The binder covered a surface of the Pseudoxanthomonas antibiotic biosynthesis monooxygenase where helices met β-strands, forming a hydrophobic patch bordered by charged and polar side chains. The binder was an antibody Fv. All structures and outcomes described here came from computational prediction, and no affinity was measured.

Target sequence: MYPDTPPTSVSYRYGLATFIKVQEGARDAFIDVLGEVATVACQTPGCLDYIISLVPGEPHGVFVTEFWRSIDDQRGALHRPEIVALIERCSPLIDRVEQRALEPVA

Starting Fv: VH: EVQLVQSGAEVKKPGSSVKVSCKASGGTFSKDRISWVRQAPGQGLEWMGVIAPLQGYTNYAQKFQGRVTITADESTSTAYMELSSLRSEDTAVYYCARGLNNEKKRYSPIYWGQGTLVTVSS VL: NFMLTQPHSVSESPGKTVTISCTRSSGIFNKRYEQWYQQRPGSAPTTVIYDVNKRPSGVPDRFSGSIDSSSNSASLTISGLKTEDEADYYCQSLQVLLNARVFGGGTKLTVL

This is the structural model for those sequences.
Amino acid sequence: MYPDTPPTSVSYRYGLATFIKVQEGARDAFIDVLGEVATVACQTPGCLDYIISLVPGEPHGVFVTEFWRSIDDQRGALHRPEIVALIERCSPLIDRVEQRALEPVA
Amino acid sequence: EVQLVQSGAEVKKPGSSVKVSCKASGGTFSKDRISWVRQAPGQGLEWMGVIAPLQGYTNYAQKFQGRVTITADESTSTAYMELSSLRSEDTAVYYCARGLNNEKKRYSPIYWGQGTLVTVSS
Amino acid sequence: NFMLTQPHSVSESPGKTVTISCTRSSGIFNKRYEQWYQQRPGSAPTTVIYDVNKRPSGVPDRFSGSIDSSSNSASLTISGLKTEDEADYYCQSLQVLLNARVFGGGTKLTVL
């Protein structure tokens, strides 16, 4: 079996895994704001899941898994004014971010 | 040591596409962040988007969503930016900007390519 | 998105000190990802300050960066001004979750 995705397909399941290391003392505040992001994001057409998790052994770590009907739906959500404003509130609480795009298969 | 070399200047007609390349040397290309930034004549710097080759992550500025595609070829350590449906307002110098992976994962400092002039005229 | 505002131009005499401000319109600075770029006419930008206050190799120590939280502004300070410092200067911050870079409008520094 091998992937055979048409070059012009615009309707494709999309996942994004994000690890966030917050600044010292900022995790509770960050999760509060990010919880609002999750709520608003999953009111957006195409949002399948938006889950915020703690990472055992990582006292400053937060992990986000999000799954969308398409990458275009995810990108569209990122440009909504409510989400932009919330993400701006998150920024000063963050030390660093690592992301990885996912192609859901099951 | 760290160096970014971009493809040469291009003259394009409205409605066409342009693809600019950015070949990186030094560091580990696949672990870096490559941004594309443009500068219209007499104007400031405008962010277009970013690619993280190893992570498969891309993001674009809303203004360019639907017209820009940023890709990378890890085997040649080269990033590409393709802009379609060109207009006269797209006349600018296009820069690639590379943030190196480091222990802190902040992808700084930024190293800049020399720039590629794209002129869109009839 | 937030905006970064810089003065359009500043000028100062050789040997003196200049400070270029960069004010954020909404939210506060992350204090991790703020950078400053120098651009001479006809040339690509080069990084003179990264991570708020660090200098890349080869940048003289007369260049320094800071953030003033009370005014929500970042500053580039150049002491001992030289004529070679005449350039455009851009501040930049990061919308961290989007990996999106936000640039200030640029400041033309004239060394008279």
């Amino acid at each position: 079996m091998y992937p055979d995705t048409p070059p012009t397909s615009v309707s494709y399941r999309y996942g994004l895994a994000t690890f966030i290391k917050v600044q010292e003392g900022a995790r509770d505040a960050f999760i509060d704001v990010l919880g609002e992001v999750a709520t608003v994001a999953c009111q957006t057409p195409g949002c399948l899941d938006y889950i915020i998790s703690l990472v055992p052994g990582e006292p400053h770590g937060v992990f986000v898994t999000e799954f969308w009907r398409s990458i275009d739906d995810q990108r569209g959500a990122l440009h909504r004014p409510e989400i932009v404003a919330l993400i701006e509130r998150c920024s000063p609480l963050i030390d660093r971010v690592e992301q990885r795009a996912l192609e859901p298969v099951a | 040591e760290v160096q970014l070399v971009q493809s040469g200047a291009e003259v394009k007609k409205p409605g066409s596409s342009v693809k600019v390349s950015c070949k990186a040397s030094g560091g580990t290309f696949s672990k870096d962040r490559i941004s594309w930034v443009r500068q219209a004549p007499g104007q400031g710097l405008e962010w277009m988007g970013v690619i993280a080759p190893l992570q498969g992550y891309t993001n674009y500025a809303q203004k360019f969503q639907g017209r820009v595609t940023i890709t990378a070829d890890e085997s040649t350590s080269t990033a590409y930016m393709e802009l379609s449906s060109l207009r006269s307002e797209d006349t600018a110098v296009y820069y690639c900007a590379r943030g190196l992976n480091n222990e802190k994962k902040r992808y700084s400092p930024i190293y800049w390519g020399q720039g590629t002039l794209v002129t869109v005229s009839s | 998105n937030f905006m970064l505002t810089q003065p359009h131009s500043v000028s100062e005499s050789p040997g003196k000190t200049v400070t270029i401000s960069c004010t954020r319109s909404s939210g506060i600075f992350n204090k991790r990802y703020e950078q400053w770029y120098q651009q001479r006419p006809g040339s690509a930008p080069t990084t003179v300050i990264y991570d708020v206050n660090k200098r890349p190799s080869g940048v003289p120590d007369r260049f320094s960066g800071s953030i003033d939280s009370s005014s929500n502004s970042a500053s580039l300070t150049i002491s001992g001004l030289k004529t070679e410092d005449e350039a455009d200067y851009y501040c930049q911050s990061l919308q961290v979750l989007l990996n999106a870079r936000v640039f200030g409008g640029g400041t033309k520094l004239t060394v008279l």

Binder residues carry the prefix H: (heavy) or L: (light) and are numbered sequentially along each chain, while target residues have no prefix. In the starting model, CDR-L3 lay against I20, L78, I87, C90, I94 and V97, and CDR-L1 reached Q23 and the stretch from E88 to D95. CDR-H3 met D95, R96 and E98, and CDR-H2 met L16, R75 and Q99 through A101. Each trial was compared with the reference, the best design up to that point, which was initially the starting Fv.

In trial 1, with H:N59→R/L:R32→Y/L:V96→I, the binder was expected to bind about as tightly as the reference. H:R59 reached further onto L78, and L:I96 kept the valine's contacts with I94 and V97. L:Y32 lay against Q23 and D95 but lacked the arginine's salt bridge to D95. Gains and losses may have cancelled, and the changes were not kept.

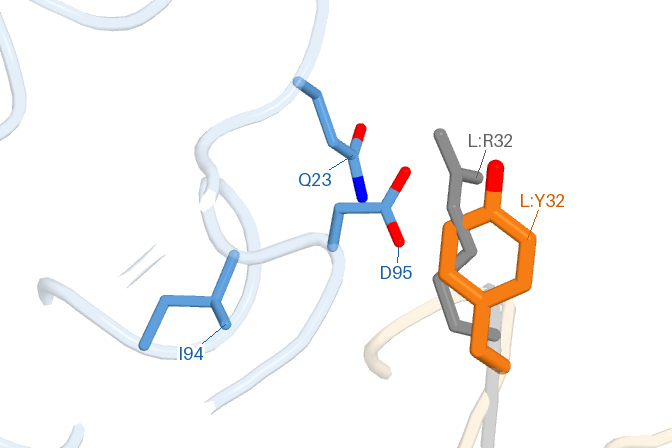
L:R32→Y beside Q23, I94 and D95, with the old side chain in gray, the new one in orange and target residues in blue. Each close-up shows one of several predicted models, with close polar atoms joined by dashes; only those that persist from model to model count as bonds in the text.

In trial 2, predicted binding after L:N30→Q/L:Y33→Q was far worse than that of the reference. L:N30 had hydrogen-bonded to the backbone of S91 and I94, and L:Y33 to that of D95. The variant could not be placed reliably on the target. Such bonds demand precise reach, which glutamine may have lacked at either position.

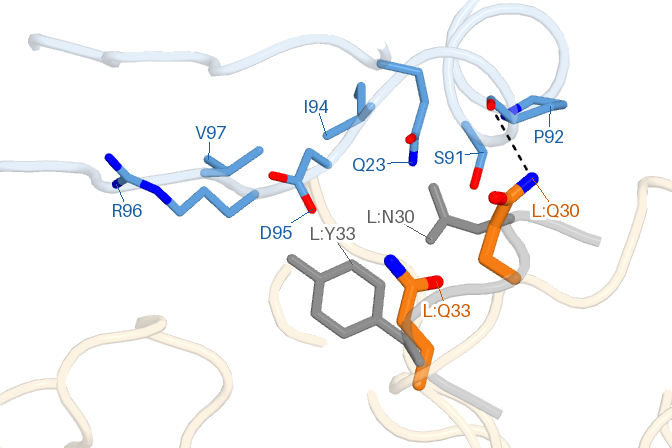
L:N30→Q/L:Y33→Q near Q23, S91, I94 and D95.

The L:Y33→F variant of trial 3 was predicted to bind the target less well. Removing the hydroxyl abolished the hydrogen bond to the D95 backbone, and the remaining ring only grazed I94, D95 and R96. This single change suggested that the hydroxyl anchored the ring against the strand.

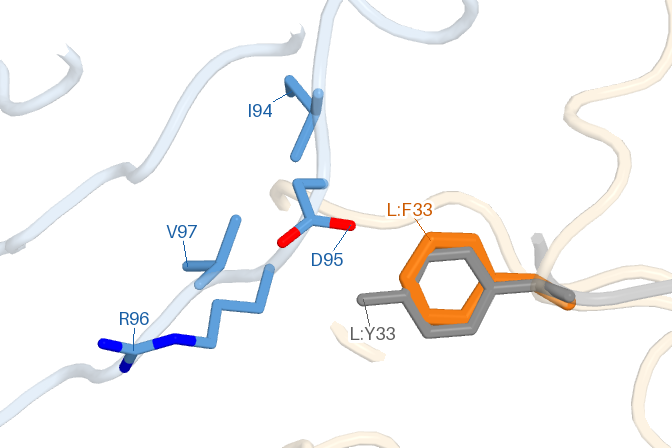
L:Y33→F beside I94, D95, R96 and V97.

With H:L54→Y/L:S26→H in trial 4, the binder was expected to hold on about as tightly as before. H:Y54 rested against R100 and hydrogen-bonded to it through its side chain, where leucine had used its backbone. L:H26 preserved the serine's hydrogen bond to E88. Both sites appeared to accept larger side chains, but the reference stayed.

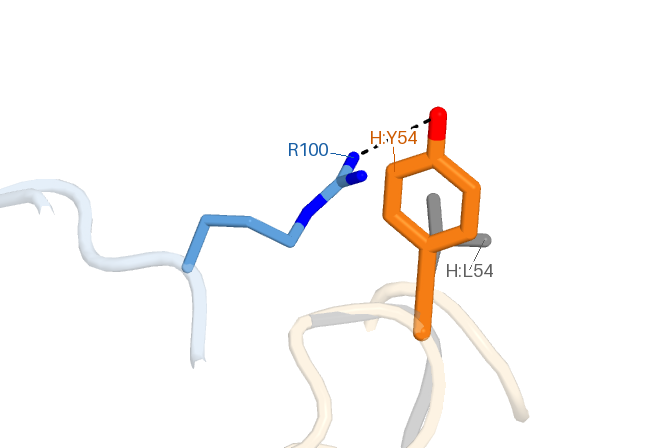
H:L54→Y beside R100.

Modelled binding after L:Q95→W, in trial 5, was on par with that of the reference. The glutamine had touched I87, whereas the indole lay against V84 and E88. One helical contact seemed to have been traded for others of similar worth, and the change was not adopted.

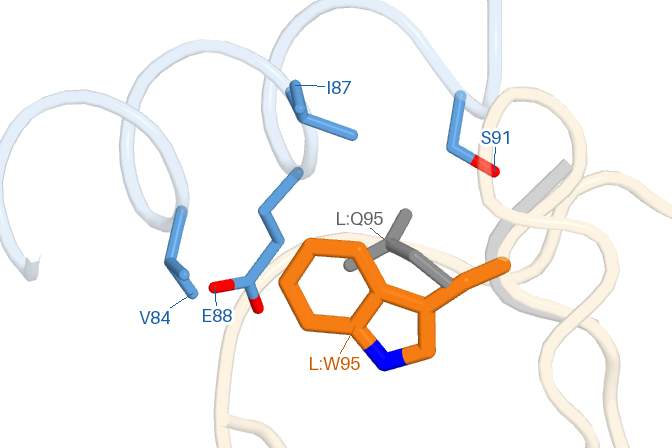
L:Q95→W near V84, I87, E88 and S91.

In trial 6, the L:Y33→I variant was predicted to bind far worse, and no dependable binding pose emerged. Short, branched isoleucine offered neither the hydroxyl that had bonded to the D95 backbone nor the flat ring. Since phenylalanine had cost less, the ring probably contributed as well.

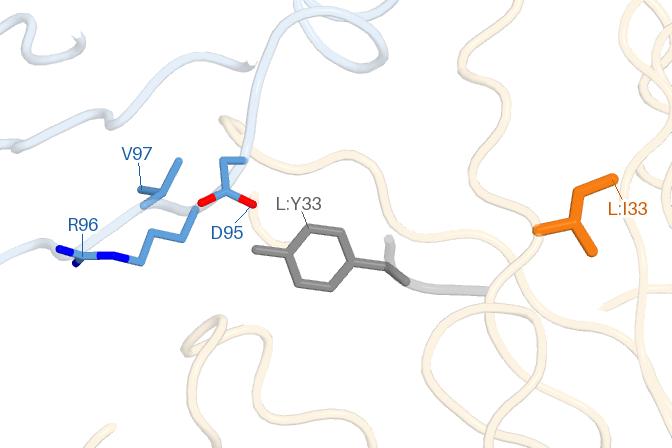
L:Y33→I, laid onto the earlier design's pose, beside D95, R96 and V97.

With H:Q55→L/L:N30→W/L:L98→F in trial 7, the binder was expected to bind much less tightly. In the reference, H:Q55 contacted Q99 and A101, L:N30 bonded to the backbone of S91 and I94, and L:L98 sat against L78 and I87. The variant's position on the target was uncertain. A bulky tryptophan in a small polar site was one plausible cause, but no change was isolated.

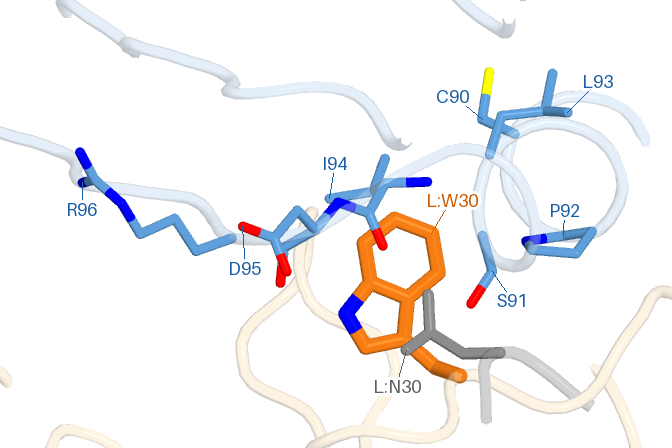
L:N30→W, laid onto the earlier design's pose, beside the target stretch from C90 to R96.

In trial 8, computed binding after H:Y57→L/H:K105→V/L:R32→Y fell far below that of the reference. H:L57 kept the tyrosine's contact with Q99 but lost L16. H:V105 no longer reached R96 or E98, and L:Y32 gave up the D95 salt bridge. The hydrogen bond from H:Y107 to E98 also disappeared. Because L:R32→Y had been tolerated within trial 1, the shortened heavy-chain residues were the likelier cause.

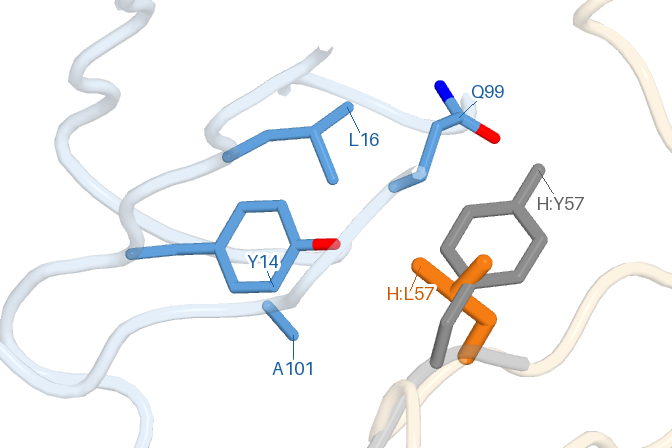
H:Y57→L near Y14, L16, Q99 and A101.

The L:V96→P variant of trial 9 was predicted to bind better, and it replaced the starting Fv as the reference. Proline stayed against I94, while the contact with V97 passed to neighboring L:L97. This small shift did not explain the gain, although proline may have stiffened CDR-L3 in a shape suited to the hydrophobic patch.

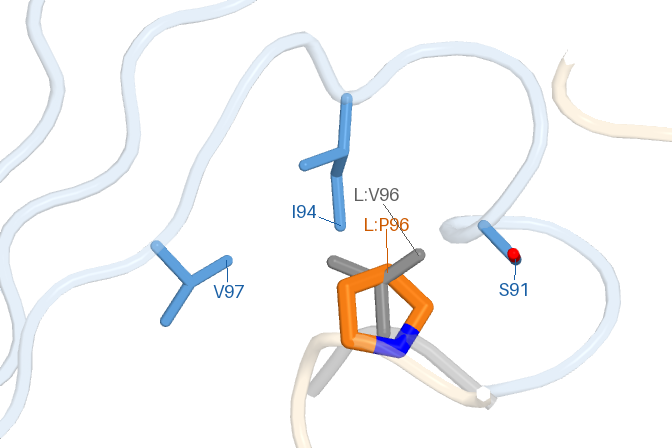
L:V96→P beside S91, I94 and V97.

With H:L54→E/H:T58→D/L:I28→K in trial 10, the binder was expected to bind more tightly, and all three changes were carried forward. H:D58 turned the threonine's hydrogen bond with R75 into a salt bridge. H:E54 bonded to R100 through its backbone, where the reference's leucine had only brushed it, and L:K28 kept the contact with P92. Placing acidic groups near target arginines plausibly helped, though the individual contributions were not separated.

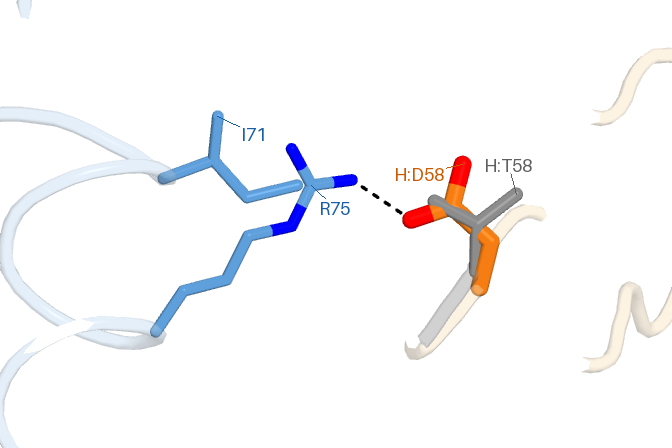
H:T58→D beside I71 and R75.

In trial 11, predicted binding after H:G56→F/L:N30→V was weaker than that of the new reference. H:F56 added bulk yet, like the glycine, made only glancing contact near A101. L:V30 touched S91 but lost the asparagine's hydrogen bonds to Q23 and to the backbone of S91 and I94. Losing the amide was a likely cause, consistent with trials 2 and 7.

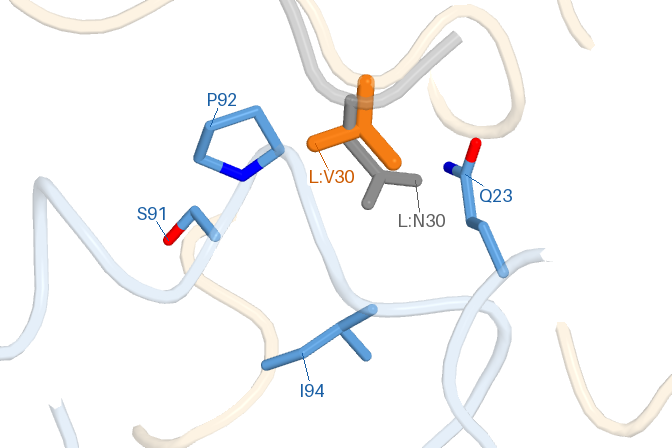
L:N30→V near Q23, S91, P92 and I94.

The H:Y57→D/L:F29→Y variant of trial 12 was predicted to bind far worse. H:D57 lost L16 and scarcely reached Q99, and the bond from H:E54 to R100 also went. L:Y29, like the phenylalanine, only skimmed P92. Together with trial 8, this suggested that H:57 needed a large ring to span L16 and Q99.

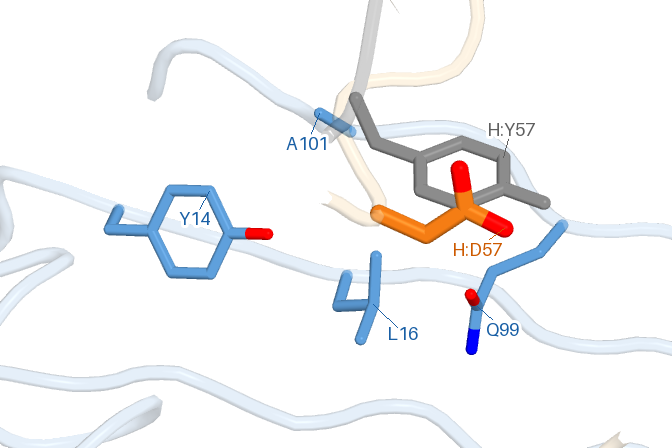
H:Y57→D near Y14, L16, Q99 and A101.

With H:Q55→K/L:N99→Q in trial 13, tighter binding was expected, and the variant became the reference. H:K55 kept the backbone-to-backbone bond with A101 and moved its side chain from Q99 to R100, despite their shared positive charge. The longer L:Q99 retained the hydrogen bond to target Q99 and also lay against it. Elsewhere, H:R33 regained its salt bridge with E98, and L:P96 touched V97. Closer packing may have outweighed the repulsion.

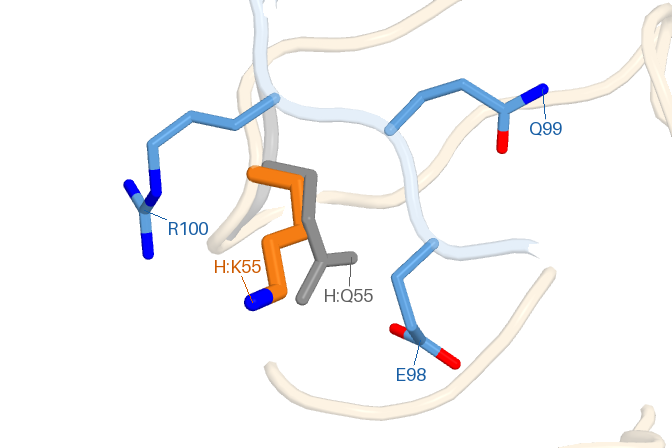
H:Q55→K beside E98, Q99 and R100.

Modelled binding after L:L98→Q, in trial 14, was worse than that of the reference. The glutamine hydrogen-bonded to the L78 backbone but gave up the leucine's nonpolar contacts with L78 and I87, and L:Q99 lost its bond to target Q99. The new polar bond apparently did not repay these losses.

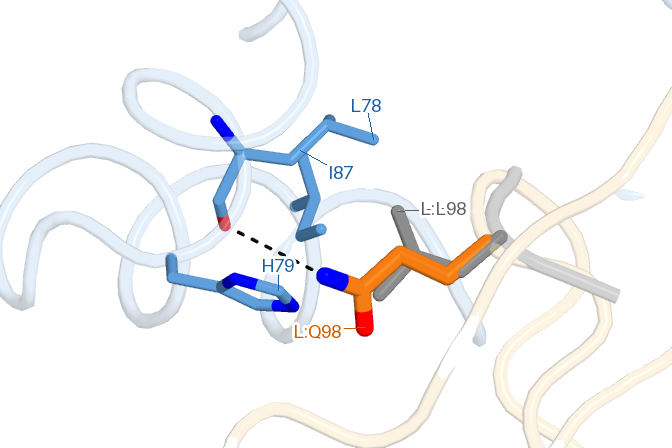
L:L98→Q near L78, H79 and I87.

In trial 15, the H:Y107→A/L:S26→T variant was predicted to bind less well. H:A107 was too short to replace the tyrosine's packing and hydrogen bond with E98, and L:T26 lost the serine's bond to E88. The salt bridges from H:R33 to E98 and from H:R106 to D95 also vanished. The tyrosine may have supported this polar network, but either change could have contributed.

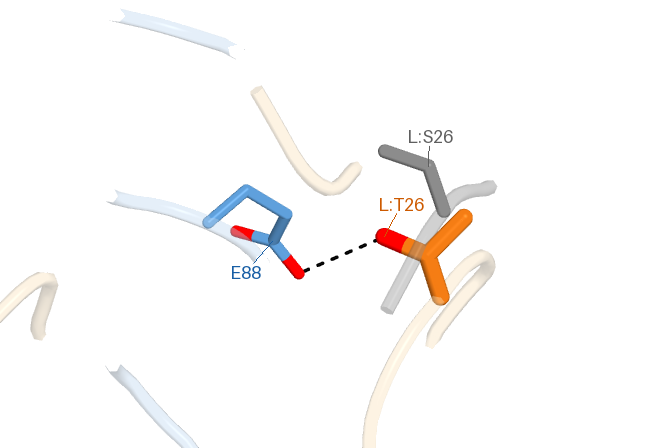
L:S26→T beside E88.

The best design overall was that of trial 13, which carried H:L54→E/H:Q55→K/H:T58→D/L:I28→K/L:V96→P/L:N99→Q. Its interface was modelled with confidence, and it was predicted to bind far better than the starting Fv.

Final Fv: VH: EVQLVQSGAEVKKPGSSVKVSCKASGGTFSKDRISWVRQAPGQGLEWMGVIAPEKGYDNYAQKFQGRVTITADESTSTAYMELSSLRSEDTAVYYCARGLNNEKKRYSPIYWGQGTLVTVSS VL: NFMLTQPHSVSESPGKTVTISCTRSSGKFNKRYEQWYQQRPGSAPTTVIYDVNKRPSGVPDRFSGSIDSSSNSASLTISGLKTEDEADYYCQSLQPLLQARVFGGGTKLTVL

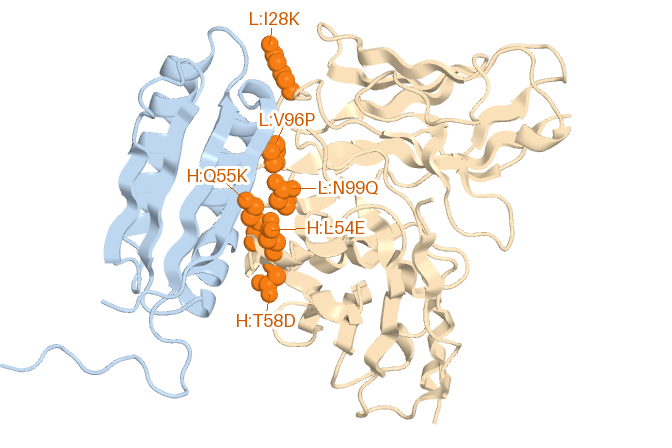
The whole final complex, with the target in pale blue, the binder in pale orange and the side chains that differ from the start as orange spheres.

Taken together, the predictions favored a nonpolar CDR-L3 tip on the target's hydrophobic patch, with proline at L:96 and leucine at L:98 flanking the unvaried L:L97. Beside it, they favored side chains able to hydrogen-bond to the target backbone: tyrosine at L:33 and, judging from combined changes only, asparagine at L:30. Combined changes likewise supported tyrosines at H:57, across L16 and Q99, and at H:107, against E98. They also supported acidic residues at H:54 and H:58, near R100 and R75, and lysine at H:55 together with glutamine at L:99. The changes to avoid were removing the hydroxyl or ring of L:Y33, replacing L:N30, shrinking H:Y57 or H:Y107, and making L:L98 polar. Larger aromatic side chains at H:54 and L:95 were tolerated but brought no predicted gain.